# Fitting a minibinder to a DnaB family helicase loader

The helices at this site mix nonpolar side chains with charged and polar ones. A binder must cover the greasy patches while leaving nearby charges a partner or access to water. The target is a DnaB family helicase loader from Tetragenococcus muriaticus, possibly a single domain of it, and the binder is a 72-residue, three-helix miniprotein. All structures and changes in binding described here are computational predictions, not laboratory measurements.

Target sequence: MDEQDDDEVRRFNTLRQTGFSENDIQLIKIAQNTAPMDFLQAIKNEKHNYVTDQETWTMKTLVERSPLPNSVINVLVHYVLVIKKNSFLQANFINQIATNWSELEIISPEQAIKHVRSLVKEAKNKPNKKTNSTSKKSQPVRKETLPDWVDNPTEEVEDPEVQEEINQKLQDYLKRKEGEN

Starting binder: MKKKKKSPSSEFLIRALSIFLFFMNSGSNSPDAKIFRKFLDAAFAAKASGSSSSDDSEELEELFEKFLKRIR

Folding the sequences together gives this model.
Amino acid sequence: MDEQDDDEVRRFNTLRQTGFSENDIQLIKIAQNTAPMDFLQAIKNEKHNYVTDQETWTMKTLVERSPLPNSVINVLVHYVLVIKKNSFLQANFINQIATNWSELEIISPEQAIKHVRSLVKEAKNKPNKKTNSTSKKSQPVRKETLPDWVDNPTEEVEDPEVQEEINQKLQDYLKRKEGEN
Amino acid sequence: MKKKKKSPSSEFLIRALSIFLFFMNSGSNSPDAKIFRKFLDAAFAAKASGSSSSDDSEELEELFEKFLKRIR
């Protein structure tokens, strides 16, 4: 068999050794394997929101015109909507960042994640105060709020062994899938 | 009645991704997060195969739903 998986495993192990967390690694995998429109939709679903027509147009234009790979575009969208917590994908804002990242020659999702870390560090060092004052009551934080599909509190099964059984079934599924020749 | 036919892989993946983003944003690093990462890897592998037999995708989705109910 061709062993492309060995190269990816070695790449991810190297990233772990250079300080990428398991969440970073998983974000890289997602960024590499997800169409930007699907990723935008997933972010909006997590925020309990929807993708507007303007955001659809903004994303389509970015994907078609930007020299950034799709994986980098996905990290950029995550930065804007999840890390900076913007409510929507504003065209002039994301296009400015995309142009800057192209000039910096950011061509991989791991480079993009490192760059985002630098931007977050820089923002903490700046004593500016304006940018998020509009979010004075934007989100009540703590009483929120699982998605609708987890809002059923009728589970009377409190046995930790049931959780191990589900994990075992998942592992058996994955093994059966791999063992098929 | 009617059966689940094929895997609507995009809808399932979008749901799984949104749940991953929820766990990542909350900072959870529990054993459940490890299982969920393996599950995401399986979902991407199934999508990357290109051809999903609908029974395999349906089994993966059922396991995912049971897992989600157990963690909350």

Each round modifies the current lead, the best design so far, and is compared with it. Substitutions always refer to the binder.

## Around the edges of the interface

Round 1 makes I14L in the first helix, where Ile14 rests against target Asp38, Gln41 and Ala42. Predicted affinity is about the same, so the starting design remains the lead. Leucine keeps Asp38 and Ala42 but leaves Gln41 as the binder shifts, suggesting that either isomer can cover this patch.

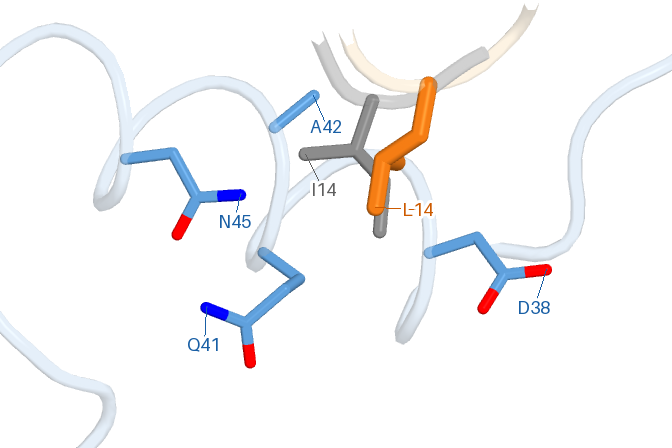
I14L near target Asp38, Gln41, Ala42 and Asn45, with the old side chain gray, the new one orange and target residues blue. In every panel, a dashed line is a polar contact in that particular model; the text follows the consensus of the predictions, so the two can differ.

Round 2 tries D56E in the third helix, where Asp56 has a backbone hydrogen bond with target Tyr173. Binding is expected to hold steady, and the substitution is set aside. The longer glutamate forms a salt bridge with target Lys177 but also approaches Glu180, so attraction and repulsion may cancel.

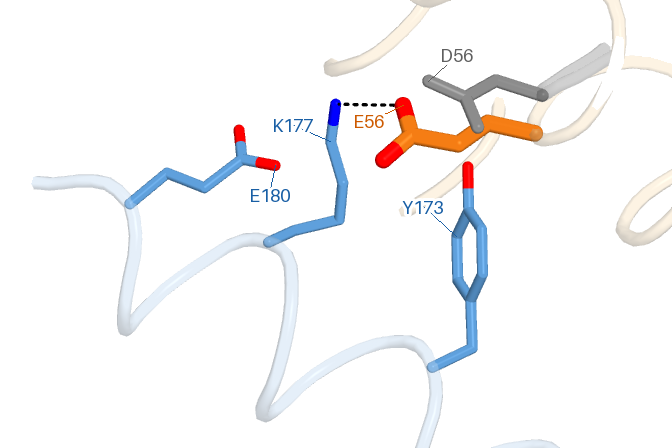
D56E with target Tyr173, Lys177 and Glu180.

Round 3 combines S18Y and L60N. Ser18, in the first helix, grazes target Ala42, Asn45 and Glu46, while Leu60, in the third, lies against Tyr173. The pair is predicted to weaken binding and is dropped. No reliable pose emerges. Tyrosine may crowd the target, or asparagine may be too polar for the aromatic ring; the round cannot separate these explanations.

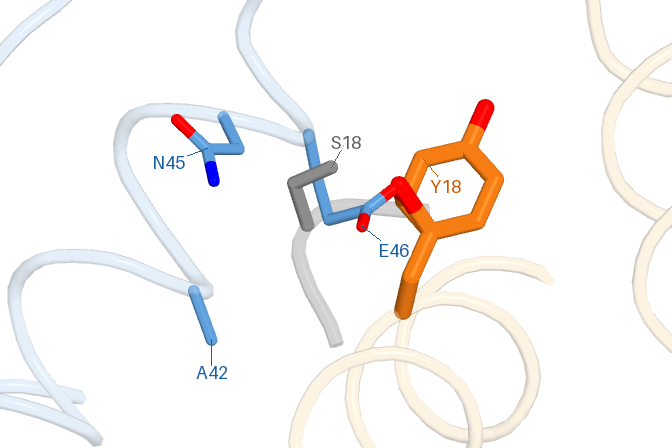
S18Y with target Ala42, Asn45 and Glu46.

Round 4 introduces F39L in the second helix, where Phe39 meets target Leu170. Predicted affinity scarcely moves, and phenylalanine stays. Leucine still reaches Leu170, so this contact appears not to require an aromatic ring.

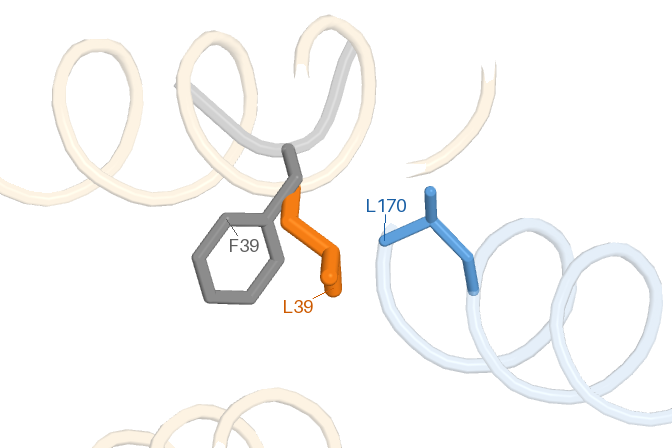
F39L with target Leu170.

Round 5 makes R72M at the binder's C-terminus, where Arg72 only brushes target Leu146 and Val150. The change is expected to be neutral and is not kept. The pose shifts and methionine finds no lasting partner, consistent with a position that contributes little.

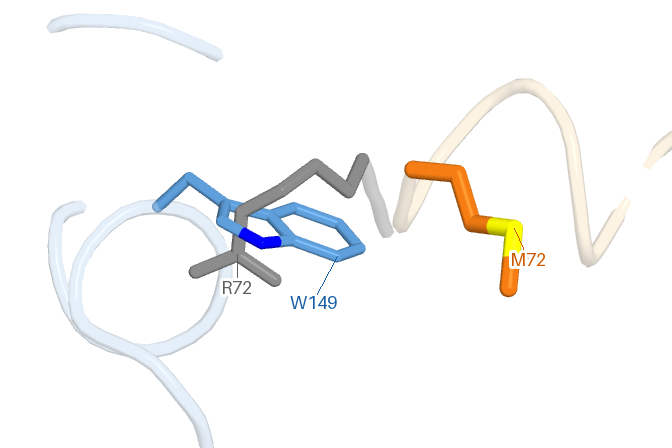
R72M near target Trp149, with the old binder laid onto the new pose.

Round 6 tests K38R in the second helix, where Lys38 skims target Leu174. Predicted binding is essentially unchanged, as is the lead. Arginine preserves the charge and settles against target Gln171, a contact that seems to add little.

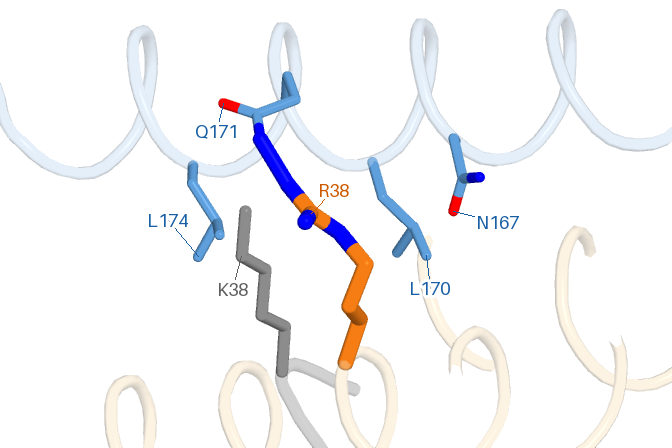
K38R with target Asn167, Leu170, Gln171 and Leu174.

## The second helix and the loop before it

Round 7 makes S28A in the loop between the first two helices, where Ser28 is in marginal contact with target Asn23. This is predicted to destabilize the complex and is discarded. The variant has no dependable pose, and so faint an original contact does not explain the loss.

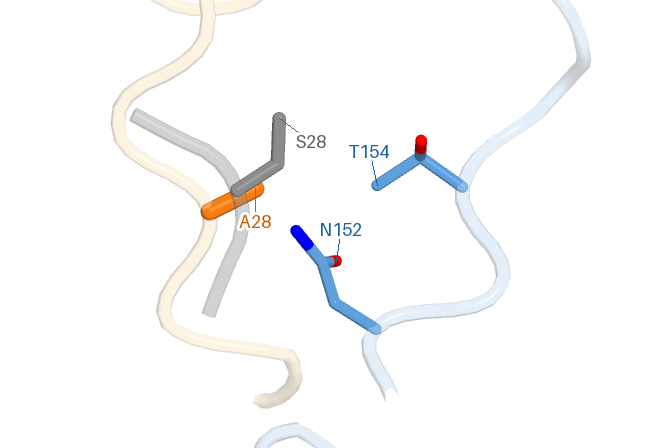
S28A with target Asn152 and Thr154.

Round 8 tries R37H. Arg37 lies along target Glu22 and Gln26 and hydrogen-bonds to Asn23. The variant is expected to bind about as well as the lead, which is retained. Histidine preserves these interactions, suggesting that polar contact matters more here than a full positive charge.

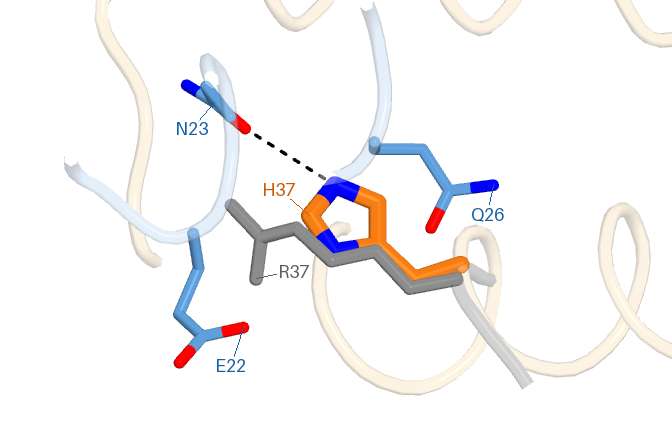
R37H with target Glu22, Asn23 and Gln26.

Round 9 pairs S28A with A33V. Ser28 grazes target Asn23, and Ala33, in the second helix, has no consistent target contact. Predicted affinity rises, and this variant becomes the current lead. Neither new residue holds on to the target, although binder Phe22 now meets target Glu46. Since S28A alone is predicted to hurt, valine appears to make the difference in this background, perhaps through packing within the binder. A33V is not tested alone.

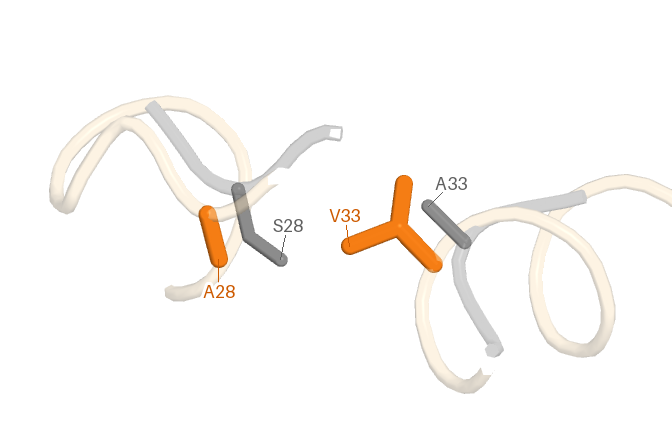
S28A and A33V, with no target residue close enough to be drawn.

## Where the helices meet the target

Round 10 makes S18G. In the current lead, Ser18 presses against target Ala42 and Glu46. The substitution is predicted to strengthen binding and is carried forward. Glycine hardly touches either residue, and the binder resettles: its Ile19 reaches target Glu46, Leu21 trades Ala42 and Glu46 for His78, and Phe22 gains Ile43. Glycine usually costs helix stability, but here removing a side chain probably lets the neighbors fit better. That reading also agrees with the tyrosine variant in round 3.

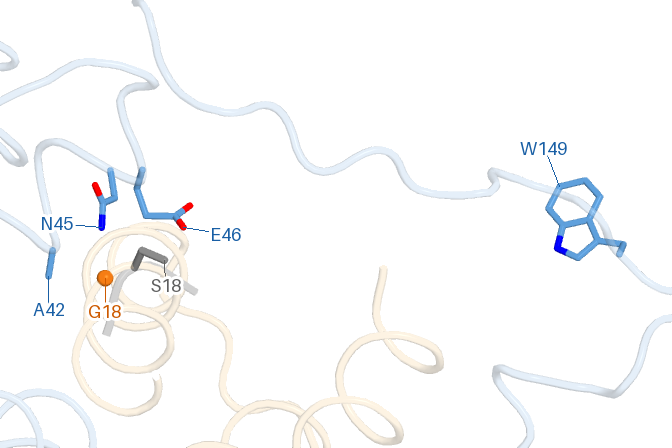
S18G with target Ala42, Asn45, Glu46 and Trp149.

Round 11 introduces I35L in the second helix, where Ile35 contacts target Asn167. It is expected to help and joins the lead. Leucine keeps that contact, while binder Leu63 gains one with target Ile166. Leucine branches farther from the backbone and suits helices better than isoleucine, which may ease the surrounding packing.

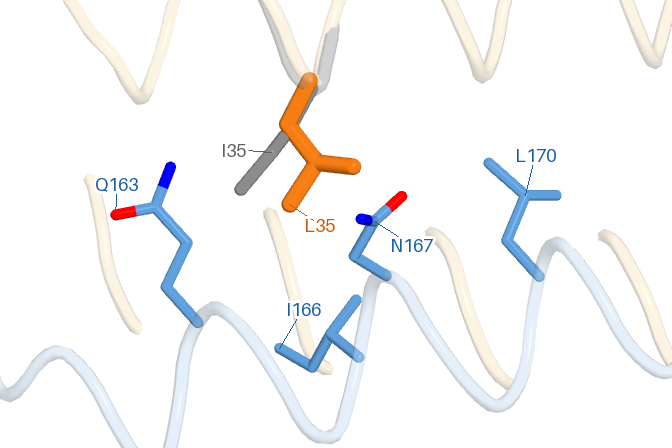
I35L with target Gln163, Ile166, Asn167 and Leu170.

Round 12 combines I19R and L21R in the first helix. Ile19 is now only lightly against target Glu46, whereas Leu21 nestles among target Phe39, Ile43 and His78. Predicted affinity falls sharply, and the pair is rejected. No credible pose remains. Forcing a charge into the largely nonpolar site of Leu21 is a plausible cause, though Arg19 may share responsibility.

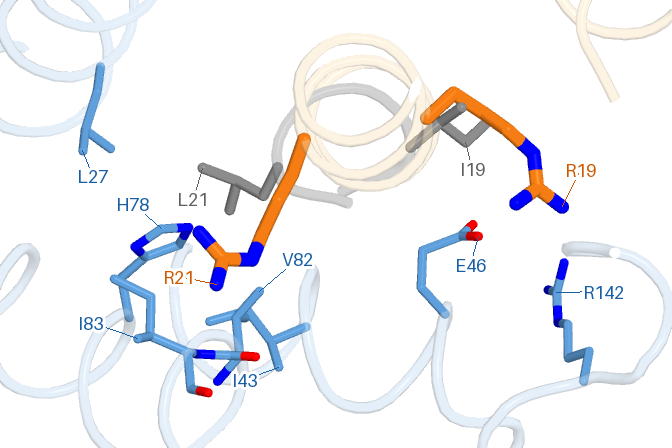
L21R and I19R, laid onto the earlier design's pose, with target Leu27, Ile43, Glu46, His78, Val82 and Ile83.

Round 13 makes R70T and R72Q. Arg70, in the third helix, leans on target Gln163, and Arg72 now forms a salt bridge with Glu46. The variant is expected to be a stronger binder and becomes the current lead. Thr70 sits against Val162 and Gln163 and hydrogen-bonds to the latter, while Gln72 has no stable partner. Elsewhere, binder Asn25 reaches target Val82, and Phe67 reaches Ile166. Threonine's methyl and hydroxyl groups seem suited to this mixed surface, but the credit belongs to the pair.

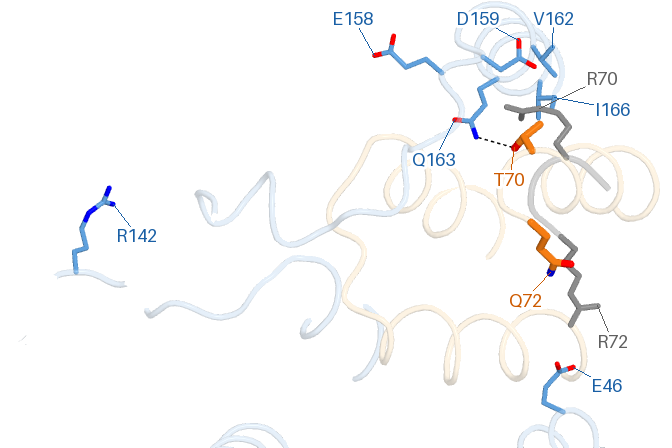
R70T and R72Q with target Glu46, Val162, Gln163 and Ile166.

## The nonpolar faces of the helices

Round 14 pairs M24Q with F39I. Met24, in the first helix, lies on target Asn23 and Leu27, and binder Phe39 covers Ile166 and Leu170. The pair is expected to hurt considerably and is not adopted. Gln24 loses Leu27 and merely skirts Asn23 and His78, while Ile39 scarcely reaches its partners. Nonpolar packing thins at both sites, and either loss could matter. Leucine's tolerance at 39 in an earlier lead hints that shape counts as well as hydrophobicity.

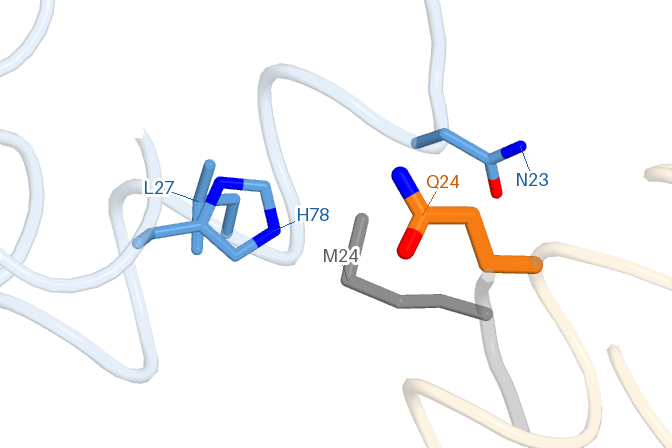
M24Q with target Asn23, Leu27 and His78.

Round 15 tries F22H with L60V. Phe22, in the first helix, spans target Ile43, Glu46, Lys47 and Val82, and Leu60 rests on Tyr173. The variant is expected to be a much weaker binder, so the lead stands. His22 retains only Glu46, whereas Val60 still meets Tyr173. The smaller, more polar ring is the likelier culprit, although neither substitution is isolated.

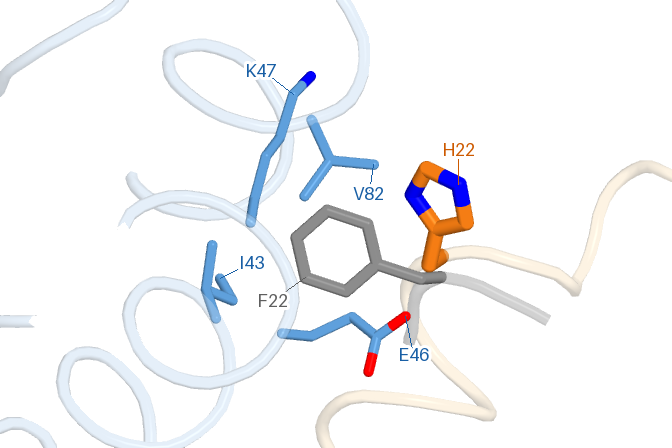
F22H with target Ile43, Glu46, Lys47 and Val82.

Round 16 combines L60F and I71R in the third helix. Leu60 contacts target Tyr173, and Ile71 just brushes Gln163. Predicted affinity falls, and both are left behind. Phe60 adds target Leu170, but Arg71 finds no steady partner, and binder Asp32 and Thr70 lose interactions with Gln163. Either change might disturb how the helix is seated, outweighing the added contact.

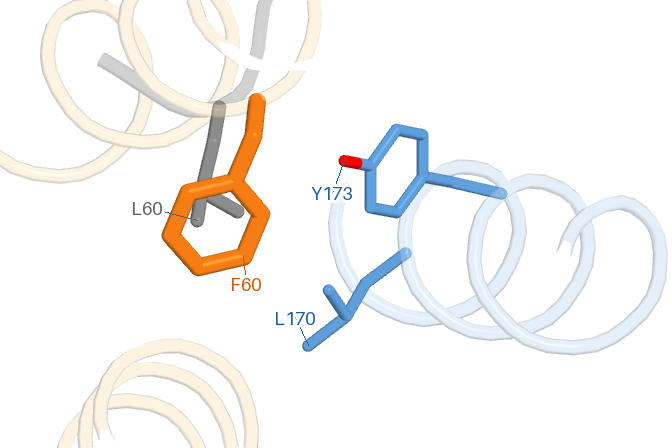
L60F with target Leu170 and Tyr173.

Round 17 makes F20L and S30D. Phe20, in the first helix, lies across target Gln26 and Ile30, while Ser30, in the loop, has no regular target contact. The pair is predicted to destabilize the complex severely and is dropped. No trustworthy pose is found. Leucine may underfill the ring's space, or aspartate may upset the loop.

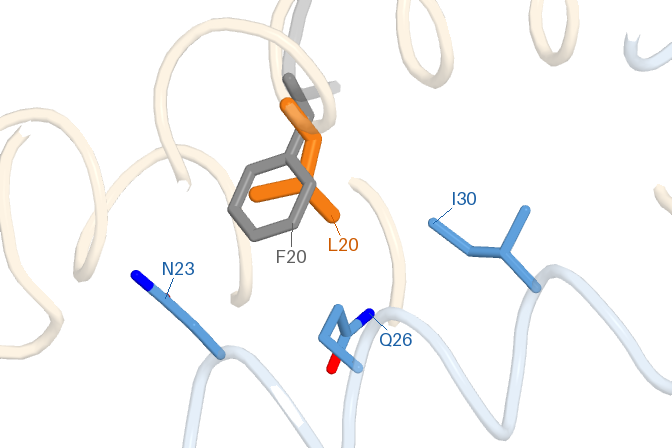
F20L with target Asn23, Gln26 and Ile30.

## What this target wants from a binder

The best design comes from round 13 and carries S18G, S28A, A33V, I35L, R70T and R72Q. It is predicted to bind far more strongly than the starting design, with a confidently modelled interface.

Final binder: MKKKKKSPSSEFLIRALGIFLFFMNSGANSPDVKLFRKFLDAAFAAKASGSSSSDDSEELEELFEKFLKTIQ

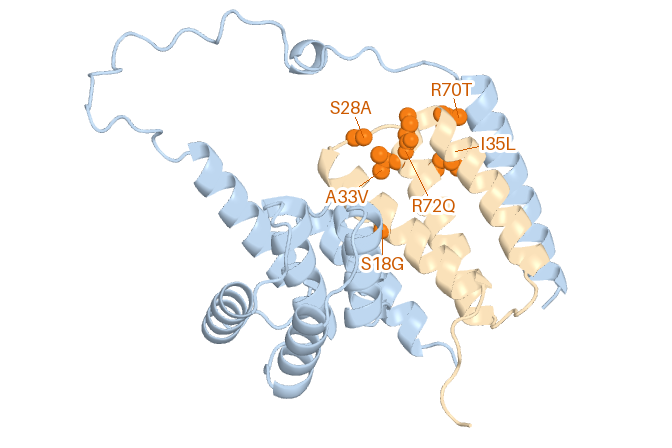
The final complex, with the target pale blue, the binder pale orange and side chains that differ from the start as orange spheres.

The predictions favor a nonpolar first helix with room to settle. Binder Phe20 covers target Ile30, Leu21 sits among Phe39, Ile43 and His78, Phe22 bridges Ile43 and Val82, and Met24 meets Leu27. Beside target Ala42, position 18 does best as glycine.

Along the target stretch from Val162 to Tyr173, they favor leucine at binder position 35, a substantial nonpolar side chain at 39, and Leu60 left in place. Small, polar Thr70 is favored together with Gln72, and Ala28 only when accompanied by Val33.

Polar contacts complete the interface: binder Asp32 with target Gln163, Arg37 with Asn23, Asp41 with Lys29, Asp56 with Lys177, and Glu59 with Arg176. Conservative exchanges at 37, 38 and 56 bring no predicted gain. The predictions argue against bulk at 18 and against smaller or more polar side chains at 20, 21, 22 and 24, though these cautions rest largely on paired substitutions.